# Changing a minibinder against phosphoribosylglycinamide formyltransferase

Our target is a bacterial phosphoribosylglycinamide formyltransferase.

Target sequence: MCSVLQRRVPPRIVVLASGNGSNFEAIVNAARSGELSAEIQMLLVDRNCYAIERAKKLQIPWERLEKPWAESLKKRLEELNPDLVVLAGFMRILPAEIVERWKWKIVNIHPSLLPAFPGTHAIEKAYEYGVKVTGITIHFVDEGVDTGPIIFQKAVEIKKDWSLERLEEEIHKIEHRYYPLVIQKVLEGKWKIEGRRVILEEDIG

Starting binder: MDGFVTPEEWRRMSPEEKIRVLEEDFDAANGGIRNMSPEERRILFEQLKDWFADDEDFWEEEDPEVLREARERLKRRYLGR

Folding the sequences together gives this model.
């Protein structure tokens, strides 16, 4: 038997969520379809939330972090030792010590074209400001809010007859499509960082 | 701002302001509710008491009328009609 056909344990990821968990579900579905070559090791949540119900239905291990959540997260990440930590609607600011320990191993998705509209309610803020183009940003996490090096952005042109609800729907569609693809590229390791620029060797189409 | 409210700011808020903060916190964490099925929404709202009562950062448990009204407004918005 040659090594060309050896079966490998795929990279392991841990997903963090605080709420709806629709991106968590999209990531699980992508892993099961083979679009994402990764094992979803566990969902960690900081509170009771709908993401737990998704984990139960999808039969993914899950845990609610014991209070205080930050100390519990630090401990659980060391125990789980994932290849990547994926924030998917996690509403806490990660402590600097976790960010430093897991440097370049934590990704987040934000529903705007950063640096525009950082923080909460980015979709609503963009819509009410009247921008004609918004989108999503996937980035590495650093110690700031939505400030880490950008890995990928996808633009959404806002049509003149769209309601806020329609914009939200379109944003969530591209989040569910692209977050798993970007996670795959990050896990492949074919990228580098030059200053603040993340350069993928292959484009995401 | 970044969406965080200090305990001191919270204590100075009127009940209406507090309700609005609770609604905004819920909406920030639960984007895409309108794309969920009716059953998914019902399950989400069965968790509303735990949602507000369990925040250790700076929301106090102490004002049941504000928590109740925030839950009722979210229910009407997303389960009504």
């Amino acid at each position: 038997m040659c090594s060309v056909l050896q079966r490998r344990v795929p990279p392991r990821i841990v997903v963090l969520a605080s709420g709806n968990g629709s991106n968590f579900e999209a990531i699980v579905n992508a892993a099961r379809s083979g679009e994402l070559s990764a094992e979803i090791q566990m969902l960690l949540v900081d509170r009771n939330c709908y993401a737990i119900e998704r984990a139960k239905k999808l039969q993914i291990p899950w845990e609610r972090l014991e209070k205080p959540w930050a100390e519990s997260l630090k401990k659980r990440l060391e125990e789980l030792n994932p290849d990547l930590v994926v924030l998917a609607g996690f509403m806490r600011i990660l402590p600097a010590e976790i960010v430093e320990r897991w440097k370049w191993k934590i990704v987040n998705i934000h529903p705007s074209l950063l640096p525009a509209f950082p923080g909460t309610h980015a979709i609503e803020k963009a819509y009410e400001y009247g921008v004609k183009v918004t989108g999503i940003t996937i980035h590495f996490v650093d110690e700031g809010v939505d400030t880490g090096p950008i890995i990928f952005q996808k633009a959404v042109e806002i049509k003149k007859d769209w309601s806020l609800e329609r914009l939200e729907e379109e944003i969530h569609k591209i989040e569910h499509r692209y977050y798993p693809l970007v996670i795959q590229k990050v896990l492949e390791g074919k990228w580098k960082i030059e200053g603040r620029r993340v350069i993928l060797e292959e484009d995401i189409g | 701002m970044d969406g965080f409210v200090t305990p001191e700011e919270w204590r100075r808020m009127s009940p209406e302001e507090k309700i609005r903060v609770l609604e905004e916190d819920f909406d920030a964490a639960n984007g895409g509710i309108r794309n969920m099925s009716p059953e998914e929404r019902r399950i989400l709202f069965e968790q509303l008491k735990d949602w507000f009562a369990d925040d250790e950062d700076f929301w106090e448990e102490e004002d049941p009328e504000v928590l109740r009204e925030a839950r009722e407004r979210l229910k009407r918005r997303y389960l009504g009609r």

Every structure and binding outcome here is a computed prediction, and nothing has been measured.

## G3->W and A29->Q

Carrying G3->W and A29->Q, the binder is predicted to be far weaker than its parent, the starting design. In the parent, loop residue G3 grazes target T120, while A29, in helix 2, rests against target M91 and shares a backbone hydrogen bond with target N20. The variant cannot be placed reliably. Either larger side chain might crowd the interface, and we keep neither.

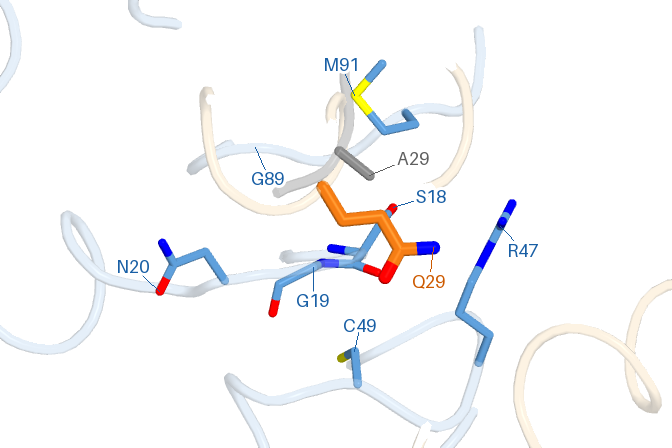
A29->Q overlaid on the parent's pose near target S18, N20 and M91, with the old side chain gray, the new one orange and target residues blue. Dashes in these pictures mark polar contacts in a single prediction; the description keeps to bonds found in a majority of the models.

## R34->L

It would seem from the model that R34->L leaves affinity lower. The parent's loop arginine forms a salt bridge with target E165, which leucine cannot do. The variant's pose is uncertain, so lost charge pairing is only a likely explanation. R34 stays.

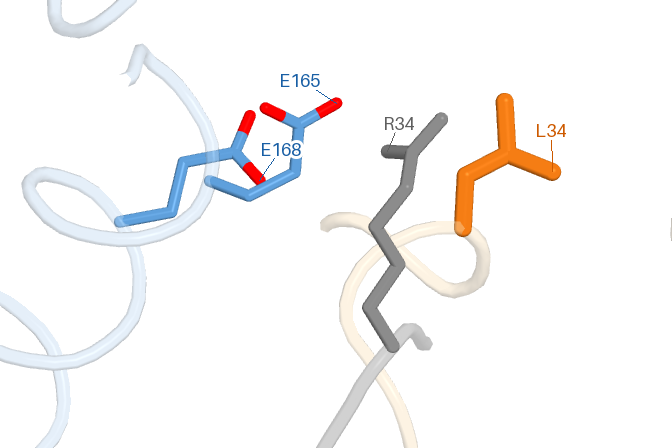
R34->L overlaid on the parent's pose beside target E165 and E168.

## D25->Q

For the binder in complex with the target, D25->Q is predicted to enhance affinity. This helix 2 position gives up a salt bridge with target R47 for a light touch on target M91. Nearby, binder D27 gains a hydrogen bond to target H121 as binder E24 loses one, and binder A28 settles against M91. Perhaps a neutral side chain suits the methionine's surroundings better. This becomes our parent.

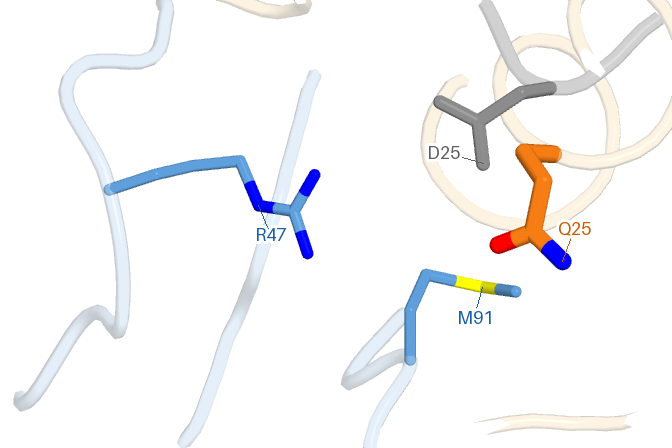
D25->Q with target R47 and M91.

## M36->L and W51->Y

In the presence of M36->L and W51->Y, predicted binding appears diminished. Loop residue M36 lies against target Y50, whereas leucine only brushes target N20 and R54. In helix 3, tyrosine preserves W51's hydrogen bond to the target S18 backbone and its contact with target R47, but misses target C49. Either loss could matter, and we drop both changes.

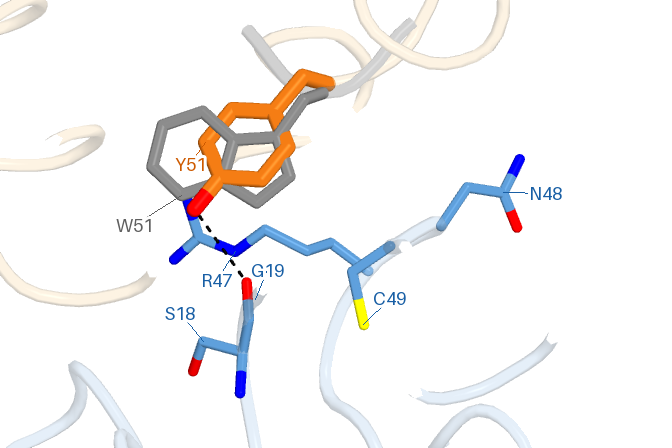
W51->Y among target S18, R47 and C49.

## D27->L and E56->R

With D27->L and E56->R, the binder is expected to be much weaker than the parent. Leucine cannot make D27's hydrogen bond to target H121. In helix 3, E56 lies along target K67, P68 and W69, bonding to the W69 backbone; arginine finds no lasting contact, possibly repelled by this basic region. We cannot divide the blame, and the parent stands.

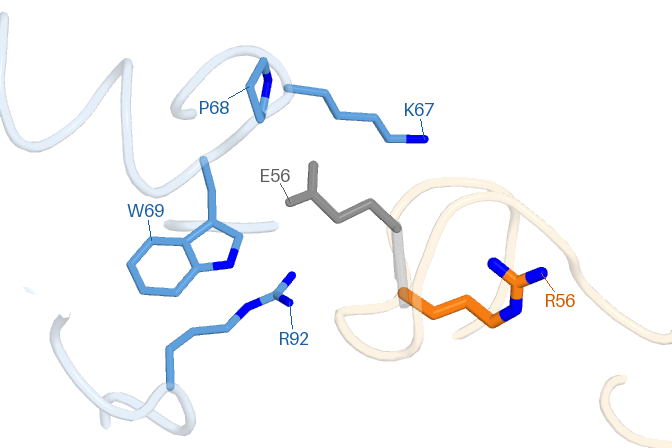
E56->R near target K67, P68, W69 and R92.

## W51->Y

On its own, W51->Y would seem to lower predicted affinity. Tyrosine adds a hydrogen bond to target R47, yet again misses target C49, and binder L44 loses touch with target N20. So this change can cause a decline without M36->L. Tryptophan's broader ring probably fills the site better, and we retain it.

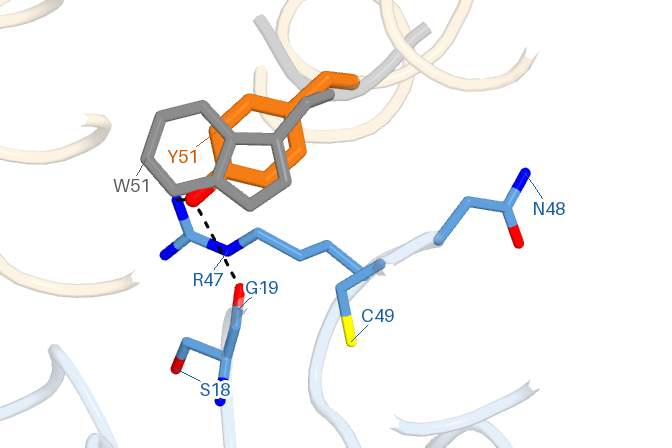
W51->Y beside target S18, G19, R47 and C49.

## R42->E

In the modelled complex, R42->E is an affinity-reducing change. Neither side chain at this helix 3 position holds a contact with the target. Elsewhere, binder D2 gains a salt bridge with target K125, and binder G31 loses its backbone hydrogen bond to target S22. The contacts offer no clear explanation, and R42 stays.

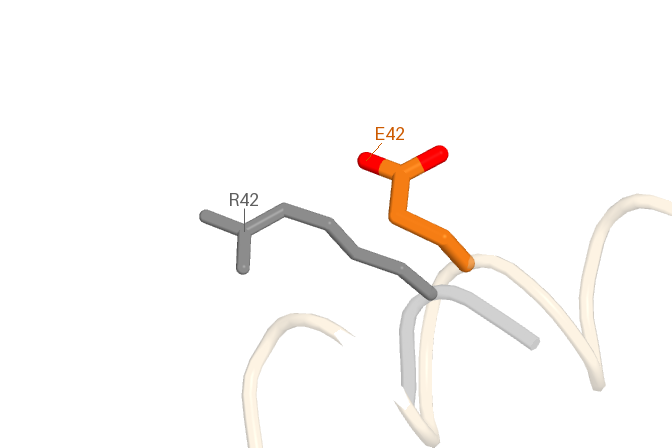
R42->E, with no target residue close enough to draw.

## N35->R

With N35->R present, computed binding appears greatly diminished. The loop asparagine only skims target E169 and H172, and arginine presses against both. But binder G31 loses its backbone hydrogen bonds to target N20 and S22, and binder D27 its bond to target H121. The extra bulk may dislodge the loop, so we keep the parent.

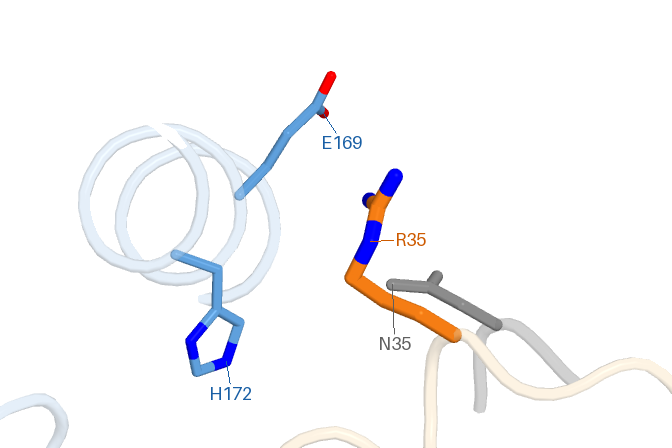
N35->R near target E169 and H172, with the old binder overlaid on the new pose.

## N35->S and P64->E

Carrying N35->S and P64->E, the binder is probably stronger than the parent, according to the prediction. Serine just grazes target H172, and position 64, in helix 4, makes no stable target contact before or after. Elsewhere, binder W51 reaches target M91 and binder D54 engages target R47 and K67, while binder A28 leaves M91. A smaller loop residue may ease the fit, but we cannot credit either change alone. Both enter the new parent.

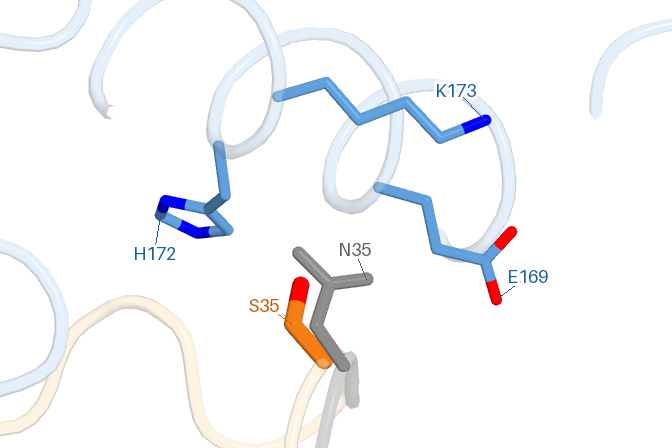
N35->S beside target E169, H172 and K173.

## W51->E

It would seem that W51->E leaves modelled affinity far lower. The parent's tryptophan touches target R47, C49 and M91 and hydrogen-bonds to target S18 and R47. Glutamate retains only contact with R47, and binder D55 loses its salt bridge to that arginine. Apparently an opposite charge cannot replace the ring's surface. W51 stays.

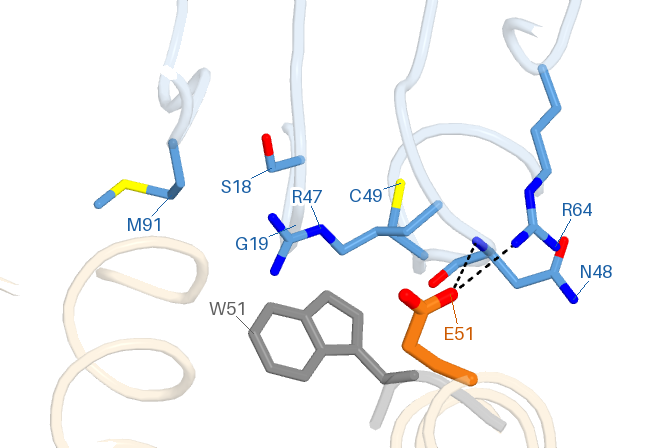
W51->E among target S18, R47, C49 and M91.

## E23->K and I33->E

For the complex, E23->K with I33->E is predicted to reduce affinity sharply. In the parent, E23 in helix 2 brushes target H121, and loop residue I33 brushes target N20. The variant has no dependable pose, and such faint contacts explain little. Glutamate at 33 might sit badly near the target's acidic helix, but that is a guess. Neither change is kept.

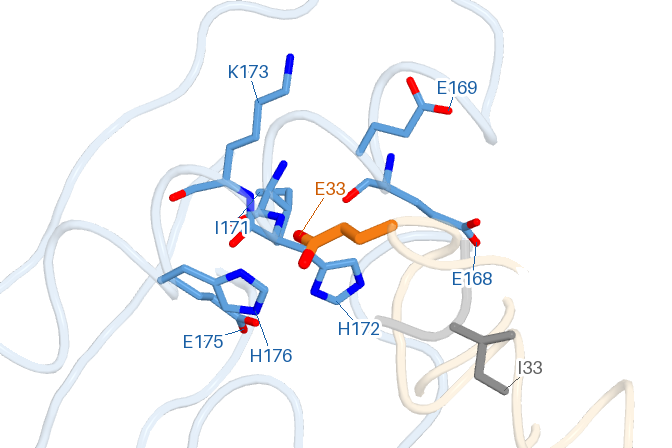
I33->E overlaid on the parent's pose near target E168, E169, H172 and E175.

## E23->I and I33->A

In the presence of E23->I and I33->A, predicted binding appears weaker. Both positions lose their faint contacts, and the backbones of binder G31 and G32 lose hydrogen bonds to target N20 and H172, although the binder's N-terminus gains bonds to target R92 and I93. I33 may help shape the loop, though this pair cannot establish that. The parent stands.

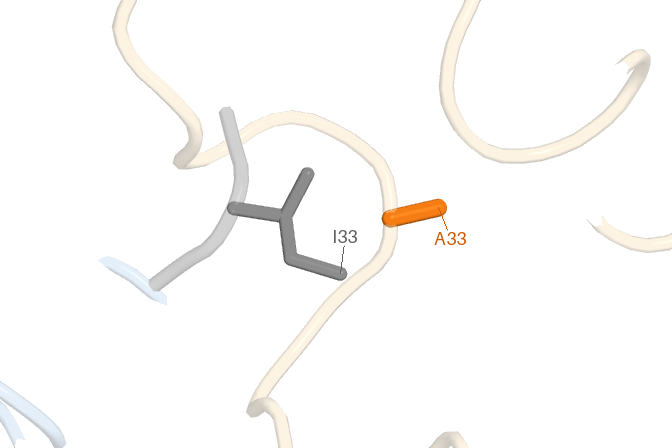
I33->A with the old binder overlaid on the new pose and no target residue near enough to draw.

## Q25->E and W51->V

Carrying Q25->E and W51->V, the binder is likely, as modelled, to be weaker than the parent. Glutamate trades contact with target M91 for a salt bridge with target R47, like the original aspartate. Valine only skims target R47 and N48, losing tryptophan's hydrogen bonds and broad contact. Both fit our earlier inferences, though their effects are entangled. We discard the pair.

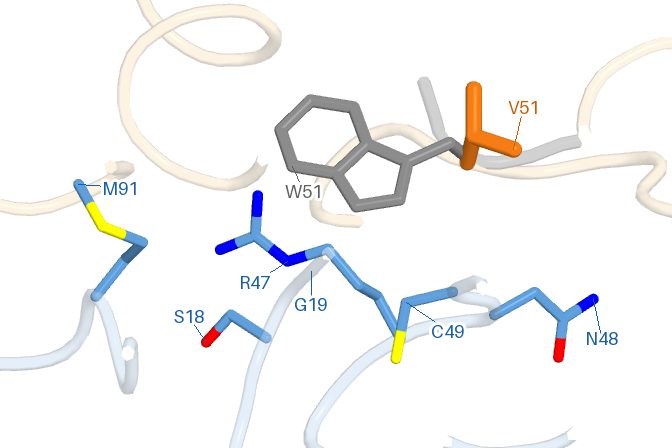
W51->V near target S18, R47, N48 and C49.

## Q25->M

It would seem that Q25->M raises predicted affinity. Like glutamine, methionine lies against target M91, and its flexible, nonpolar side chain is plausibly the better partner. Farther away, binder R77 gains a salt bridge with target E168, while binder Q47 loses a hydrogen bond to target E53. We carry M25 forward.

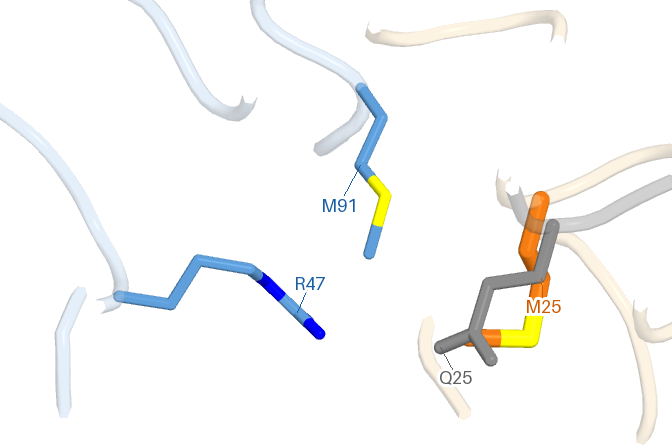
Q25->M with target R47 and M91.

## A29->I

For the bound complex, A29->I is a strongly affinity-reducing change in the prediction. Isoleucine keeps alanine's contacts with target S18 and M91 and adds target R47, but the backbone hydrogen bond with target N20 disappears. Binder N30 also leaves target G19, and binder D27 leaves target H121. Bulk here probably stops the backbone from approaching closely, which would fit the earlier glutamine variant too. A29 stays.

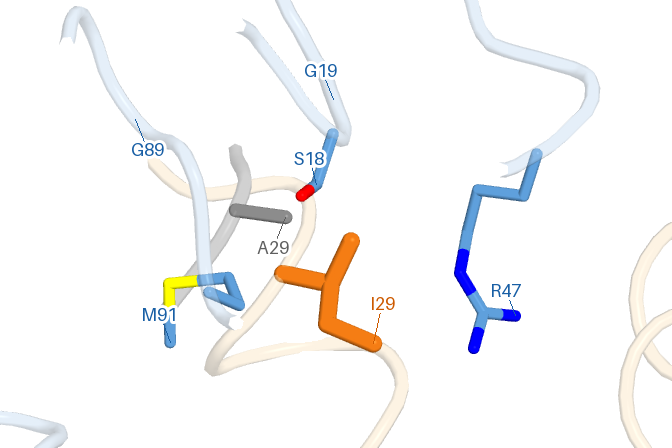
A29->I among target S18, G19, R47 and M91.

## What this target wants

The best design carries D25->M, N35->S and P64->E. It has a confidently modelled interface and is predicted to bind far better than the start.

Final binder: MDGFVTPEEWRRMSPEEKIRVLEEMFDAANGGIRSMSPEERRILFEQLKDWFADDEDFWEEEDEEVLREARERLKRRYLGR

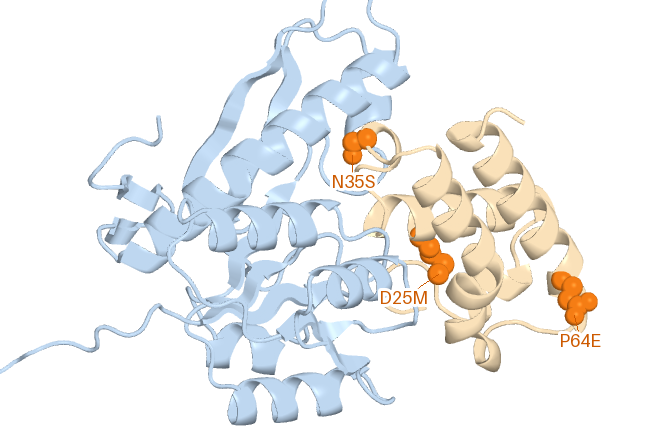
The final complex, with the target pale blue, the binder pale orange and side chains that differ from the start as orange spheres.

The predictions favor a close backbone fit along the target loop from S18 to N20, with binder A29, N30 and G31 supplying hydrogen bonds and G32 bonding to target H172. They favor alanine at binder position 29 and a modest side chain at 35. Beside target M91, they prefer a neutral residue at 25, with methionine the best tried. At 51 they favor tryptophan, spanning target S18, R47, C49 and M91.

Around this center, the favored design pairs binder R34 with target E165 and E168, binder D27 with target H121, and binder D54 and D55 with the basic patch around target R47. Binder M36, I43 and L44 give target Y50 nonpolar cover, though none of these is tested alone.

The predictions argue against bulk at 29 or 35, shrinking W51, replacing R34 with leucine or reversing the charge at 42. Above all, they discourage adding a local contact at the cost of the loop's backbone hydrogen bonds.